An arginine stands out on this target, a polymerase nucleotidyl transferase domain-containing protein. It sits in a loop beside a hydrophobic stretch of helix, where both the framework and CDR3 of the starting nanobody meet it.

Target sequence: MRRTQAIGLLAKSKPILAARFGVTELALFGSTARDAARENSDVDVLVSFDGPATSARYFGVQFYLEDPLGCAVDLVTDKALRPELRPVIESAAVRV

Starting nanobody: EVQLVESGGGLVQPGGSLTLSCAASGFGFVMILTAWYRQAPGKKRELVAGIFRRGFTFYMDSVKGRFTISRDNAKNSVYLQMNSLRAEDTAVYYCATVPIDVDDPDSELEELWGQGTLVTVSS

In silico complex, binder last:
């Protein structure tokens, strides 16, 4: 999936994810964010919530996004990022 | 009740190889993110490499090209293949994971750490 296509689909999804799952931030990272992804690569997505990152919220967001993107989503929550790791992931991320 | 066990550490000569493993016990959990850290004597703990649930990997510059992280979902395990080892790679290596409970929709993320495994690179 091309970078610009993924950004557009995520941006369209963000208001719905906010209303249904409490998503506050959504970002693209990985090979898709670098525009280096193969056609059917997984899309790497970073998410933040307005409250606890619960199992229901995590899987709800992942399953929702797989429809508009048409591919598997590797979802990581902001809460999962340790301080040492956060700059590495966030410096490569494209917020929508 | 999920526990992490690191293994594979030991004494190896410079230029040698070791494989570290990080195994999670239990069922009904998915590891969203697993990372290896290391701490050399008298130094701060540093990130080495990590892998996300669906296989996105990242490496610090000091190990890129020499270390490879991988996962085996059937065994709930993450591996760090360390090649071309150098004296500066001597450290206690820790794995840390973020599991999520697939059977409890209200479960929250909680980071788990292993006890550490010593890697010594010396003649």

That residue is the target's Arg82. Numbering runs sequentially along each chain and follows no antibody scheme. Each mutant is built from and compared with the template, the best design so far. All structures and binding effects here are computed, and none has been tested experimentally.

## Mutant 1

Set against the template, L33W+F52Y+V102F is predicted to bind far worse. In the template, Leu33 of CDR1 touches target Ala80 and Leu85, Phe52 of CDR2 nestles among target Phe29, Val76 and Ile89, and Val102 of CDR3 meets target Phe59. Each replacement is larger, so crowding is plausible, but no reliable complex emerges to confirm it.

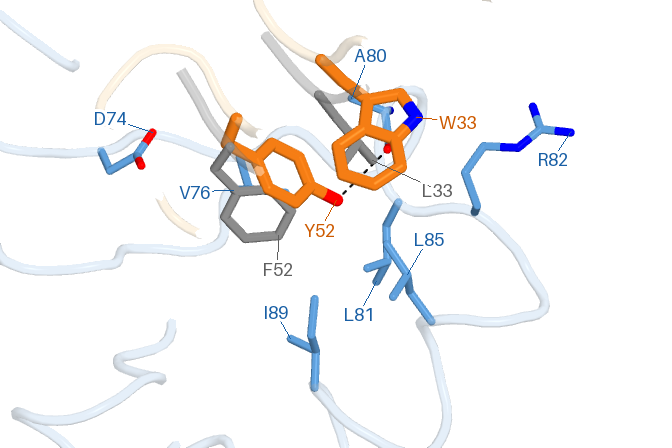
F52Y and L33W, with old side chains gray, new ones orange and target residues, including Val76, Ala80, Leu85 and Ile89, blue. Each close-up shows one of several predicted models, with close polar atoms joined by dashes; the text follows the consensus of the predictions, so the two can differ.

## Mutant 2

Calculations indicate that R53N+D101K+E111W is roughly neutral toward complex formation, so the template stays. The binder's Trp111 gives up a salt bridge to target Arg82 but reaches target Leu85 and the Ala80 backbone. Its Asn53 trades a hydrogen bond to target Gln62 for a backbone-mediated one to Asp74. Gains and losses may cancel.

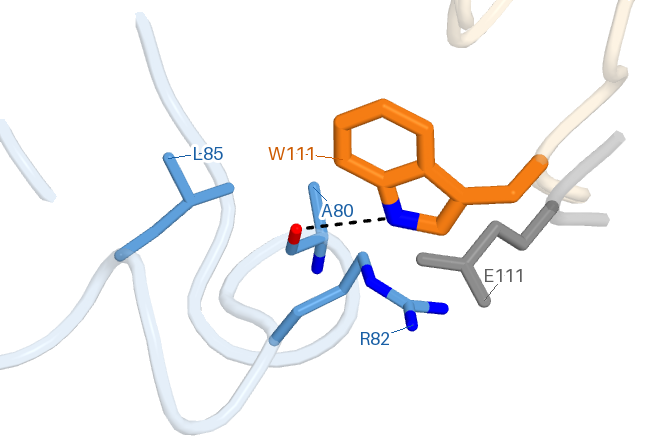
E111W beside target Ala80, Arg82 and Leu85.

## Mutant 3

The F56Y+D101S+S107A form performs better in the model and becomes the template. In CDR2, Tyr56 keeps the old ring's contacts with target Phe29, Gly30 and Asp44, while the binder's Phe58 newly reaches target Ile89. CDR3 positions 101 and 107 still hold target Ser55 through their backbones. These small contact changes do not reveal which substitution helps.

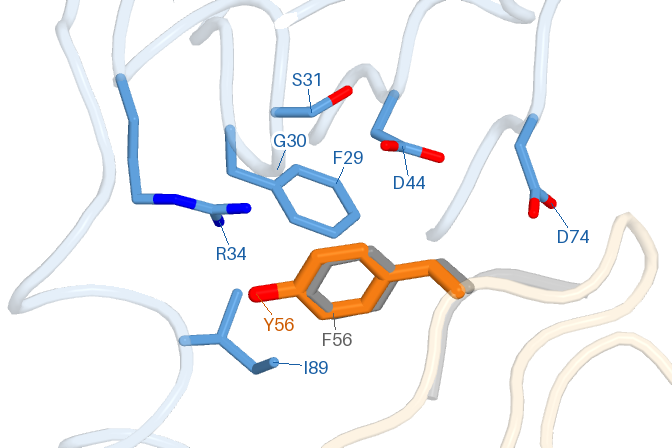
F56Y near target Phe29, Gly30, Arg34 and Asp44.

## Mutant 4

Compared with the template, I100L+S101N+L109F has inferior predicted binding. Like isoleucine, the binder's Leu100 lies against target Ser55, Tyr58 and Phe59. Its Asn101 keeps the backbone bond, and Phe109 adds target Lys79 to existing contacts with Ala53 and Thr77. The contacts leave the decline largely unexplained, though side-chain shape may matter.

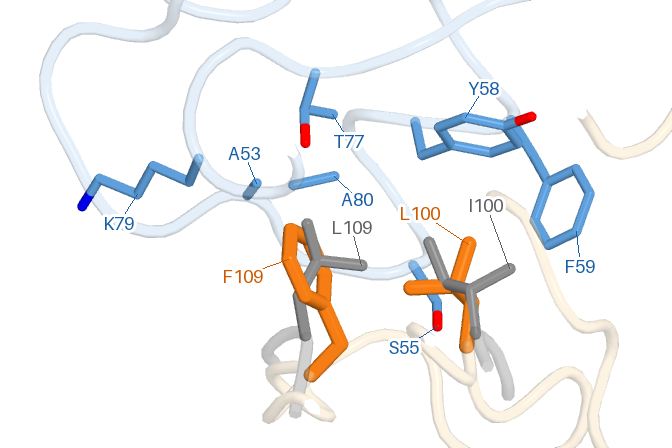
I100L and L109F with target Ala53, Tyr58, Phe59, Thr77 and Lys79.

## Mutant 5

By calculation, R54N+I100H+E111W strongly disfavors complex formation, and no dependable pose results. The substitutions remove salt bridges from binder Arg54 to target Asp42 and from binder Glu111 to target Arg82. They also put a polar histidine where isoleucine met the target's Tyr58 and Phe59. E111W was tolerated in mutant 2, which casts suspicion on the other two or on the combination.

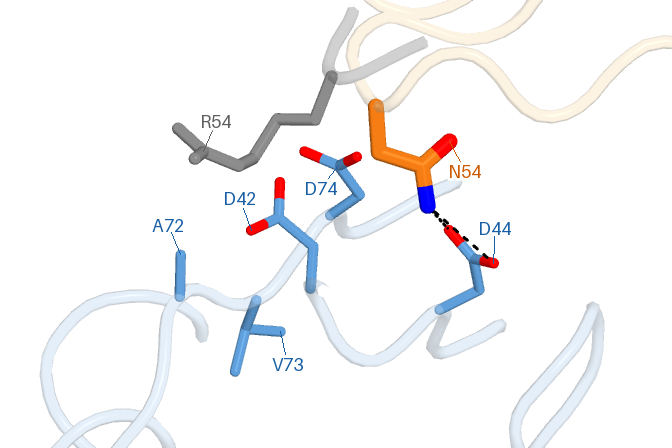
R54N near target Asp42, Asp44 and Asp74.

## Mutant 6

The D106S+A107W+L109I form is predicted to perform on a par with the template and is not kept. Binder position 106 only grazes target Thr54, and even tryptophan at 107 preserves the backbone bond to target Ser55. The binder's Ile109 adds a backbone bond to target Ala53 and contact with Tyr58, without evident benefit.

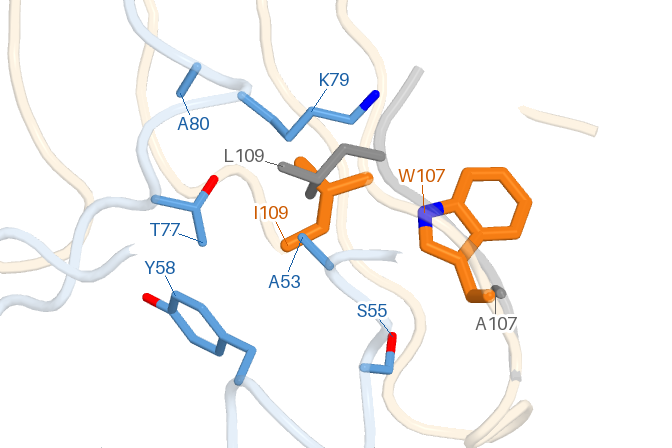
L109I and A107W with target Ala53, Ser55, Tyr58 and Thr77.

## Mutant 7

When G55Q+Y56N+S101Y is set against the template, its modeled binding is weaker. The binder's Asn56 forms a hydrogen bond with target Asp44 but abandons the ring's packing against Phe29 and Gly30. Binder positions 55 and 101 interact much as before, so the missing ring is the likeliest cause.

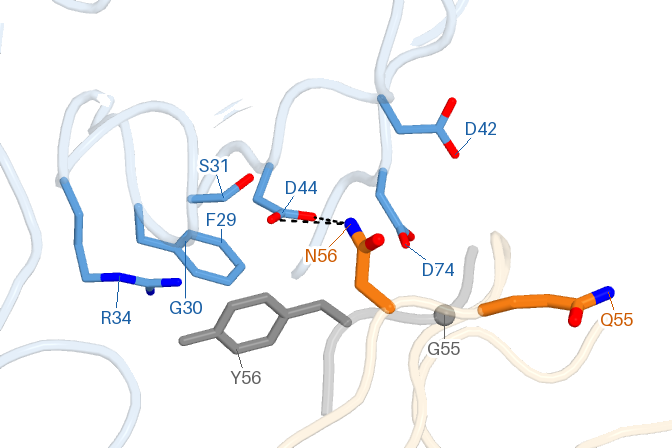
Y56N and G55Q near target Phe29, Gly30, Asp44 and Asp74.

## Mutant 8

Calculations suggest that Y56H+S101T+L109Y disfavors the complex. The binder's His56 gains a hydrogen bond to target Asp44 but loses Phe29, while its Tyr109 exchanges packing against target Thr77 for a hydrogen bond. Together with mutant 7, this suggests that covering target Phe29 is worth more than a new polar contact, which must repay the cost of displacing water.

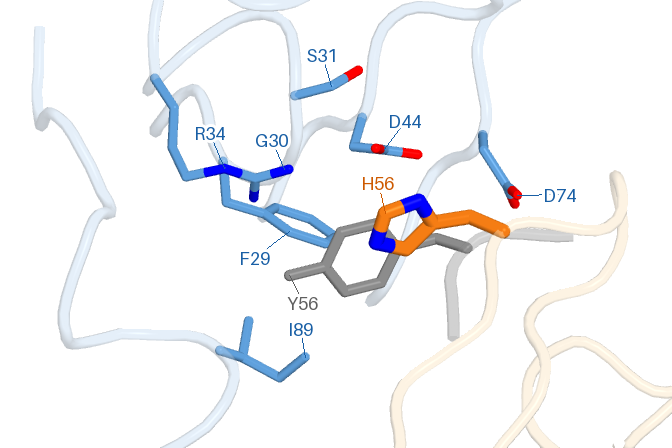
Y56H beside target Phe29, Gly30 and Asp44.

## Mutant 9

The R54S+V98T+E111D form is predicted to outperform the template and replaces it. The binder's Ser54 loses the salt bridge to target Asp42 but makes hydrogen bonds to Asp44 and Asp74, a role suited to a small hydroxyl group. Its Thr98, shaped like valine, keeps touching target Ala80 and adds a hydrogen bond to Arg82, with which binder Asp111 maintains the salt bridge.

Elsewhere, the binder's Tyr37 and Tyr56 gain hydrogen bonds to target Arg82 and Arg34, respectively. Better polar pairing may explain the gain, though no substitution is isolated.

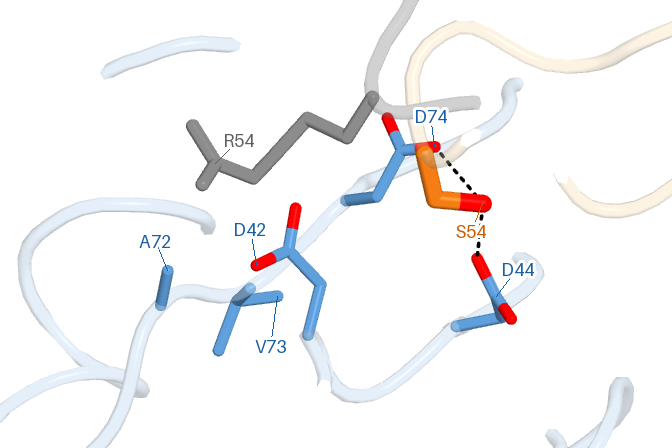
R54S among target Asp42, Asp44 and Asp74.

## Mutant 10

Relative to the new template, F58V+T98I+L109F has poorer computed binding. The binder's Phe58 spans target Leu85, Val88 and Ile89, whereas valine reaches only Leu85. Its Ile98 lacks the hydroxyl that bonded to target Arg82. These losses apparently outweigh the contacts that Phe109 makes with target Ala53 and Thr77.

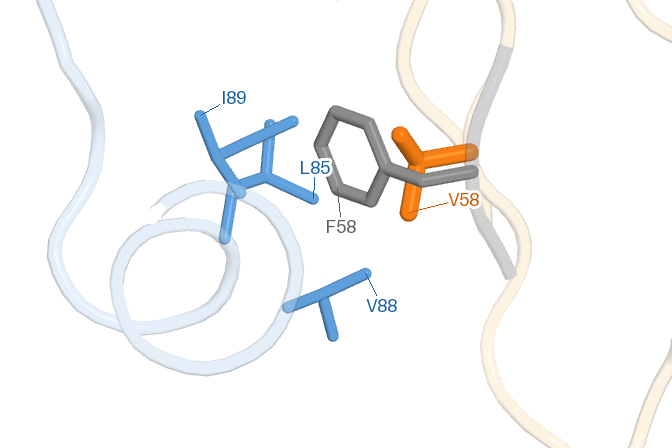
F58V facing target Leu85, Val88 and Ile89.

## Mutant 11

In the calculations, V102T+D103T+L109P is about neutral toward binding, leaving the template unchanged. The binder's Thr102 touches target Phe59 as valine did, and position 103 has no stable partner either way. Its Pro109 settles against target Ala53, but framework Arg45 loses a salt bridge to target Glu84.

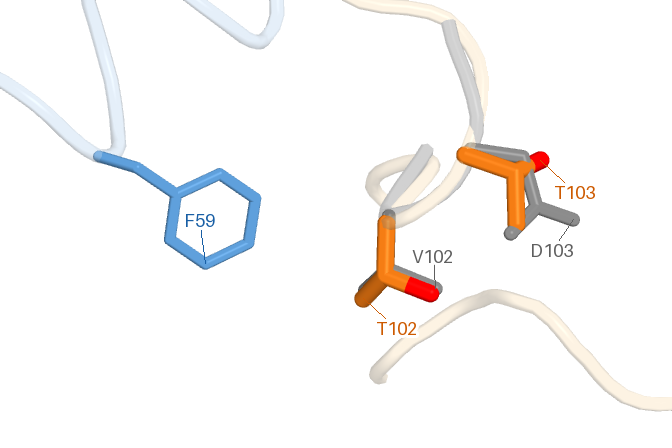
V102T and D103T near target Phe59.

## Mutant 12

The R53Q+F58D+A107K form fares far worse than the template in the model, which cannot place it reliably. The binder's Arg53 had bonded to target Gln62 and Asp74, and its Ala107 to target Ser55, but both positions have tolerated other changes. The likeliest problem is binder Asp58, which offers a charge to the target's hydrophobic Leu85, Val88 and Ile89.

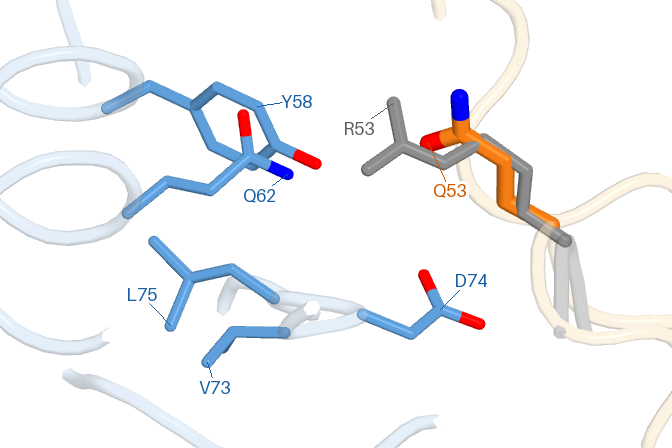
R53Q near target Tyr58, Gln62 and Asp74.

## Mutant 13

Set beside the template, M31Y+T98V+V102T is expected to bind less well. Binder position 31 makes no lasting contact, and Thr102 still meets target Phe59. Restoring valine at 98 removes its hydrogen bond to target Arg82, and the bond from binder Tyr37 goes too. This echoes mutant 10 and suggests that the threonine hydroxyl matters.

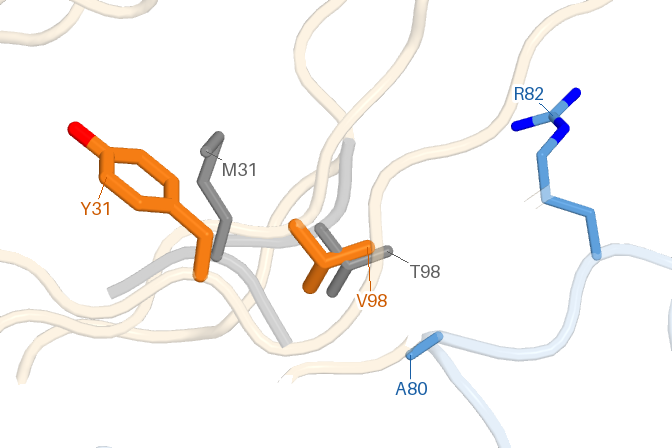
T98V and M31Y, shown with target Ala80 and Arg82.

## Mutant 14

Calculations indicate that V30R+P99Y+L109P favors complex formation, and it becomes the template. Where valine only brushed target Phe59, Arg30 of CDR1 lies against target Tyr58 and Phe59 and forms a hydrogen bond with Gln62. A long chain with a polar tip suits such a mixed surface. The binder's Tyr99 has no steady contact, and its Pro109, touching target Ala53, also appeared in neutral mutant 11. Arg30 is thus a plausible but unproven source of the gain.

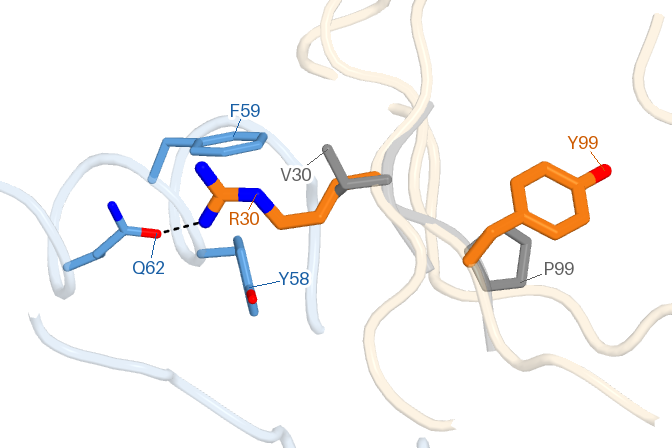
V30R and P99Y with target Tyr58, Phe59 and Gln62.

## Mutant 15

The S54D+V102D+D111R form is predicted to perform far worse than the template. With no trustworthy pose, the explanation rests on the old contacts. The binder's Asp54 would face the target's aspartates, its Arg111 would confront target Arg82, and its Asp102 would bring charge to target Phe59. Repulsion between like charges probably contributes.

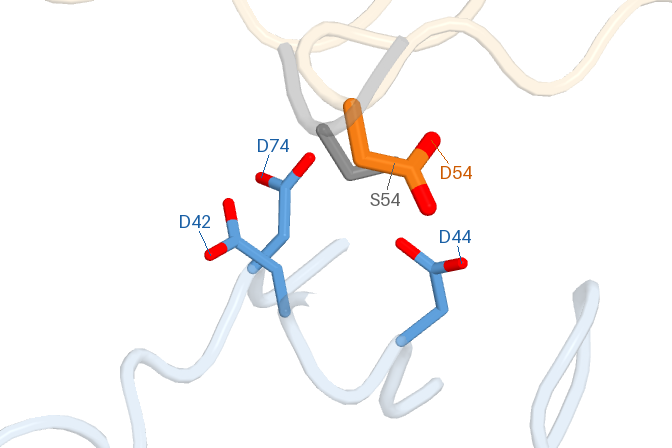
S54D beside target Asp42, Asp44 and Asp74.

## Mutant 16

Against the template, R53L+A107S+P109G shows inferior predicted binding. The binder's Leu53 gains contact with target Asp74 and its Ser107 adds a hydrogen bond to target Ser55, but Gly109 scarcely reaches target Ala53, and binder Ile32 loses target Val76. Exchanging rigid proline for flexible glycine may also loosen CDR3.

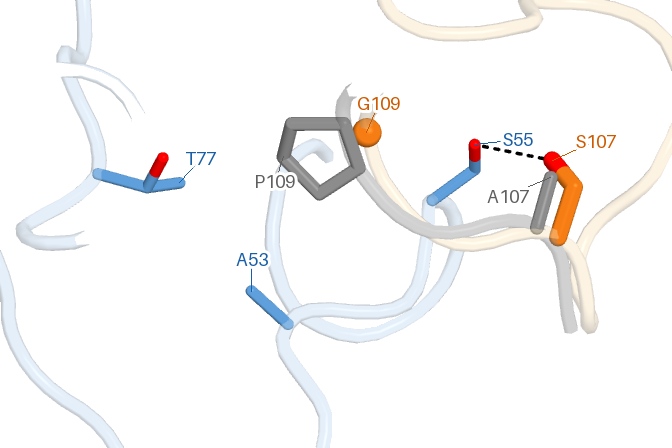
A107S and P109G near target Ala53, Ser55 and Thr77.

## What the target wants

The best design is mutant 14, which carries F56Y+D101S+S107A, R54S+V98T+E111D and V30R+P99Y+L109P. It is predicted to bind far better than the starting nanobody, through a confidently modeled interface.

Final sequence: EVQLVESGGGLVQPGGSLTLSCAASGFGFRMILTAWYRQAPGKKRELVAGIFRSGYTFYMDSVKGRFTISRDNAKNSVYLQMNSLRAEDTAVYYCATTYISVDDPDAEPEDLWGQGTLVTVSS

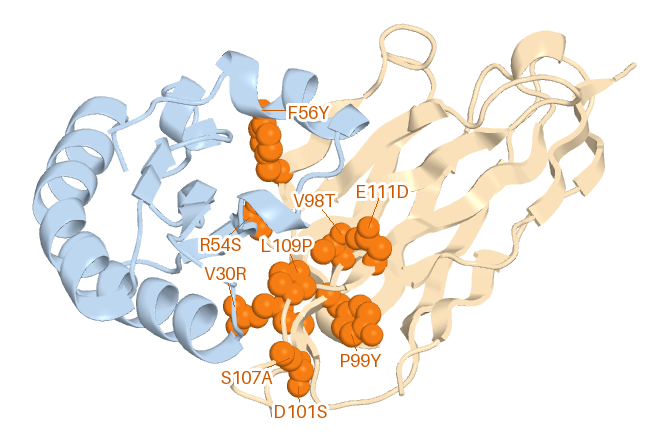
The final complex, with the target pale blue, the binder pale orange and side chains that differ from the start as orange spheres.

Around target Arg82, the predictions favor an acid at binder position 111 and hydroxyl groups from Thr98 and Tyr37. For the target's Asp42, Asp44 and Asp74, they favor a small, neutral hydrogen-bond donor, serine, at binder position 54.

The hydrophobic surface running from target Phe29 to Leu85 and Ile89 appears best served by six-membered aromatic rings at binder positions 52, 56 and 58. Target Tyr58 and Phe59 are covered by the binder's Arg30, Ile32, Ile100 and Val102. CDR3 holds target Ser55 mainly through its backbone, so side chains at binder positions 101 and 107 can vary, while proline or an aliphatic residue suits 109.

The predictions argue against an acid at binder position 54 or a base at 111, charges on the hydrophobic patches, smaller residues at 56 and 58, and enlarging 33, 52 and 102 together. Because every mutant combines substitutions, each of these preferences remains an inference.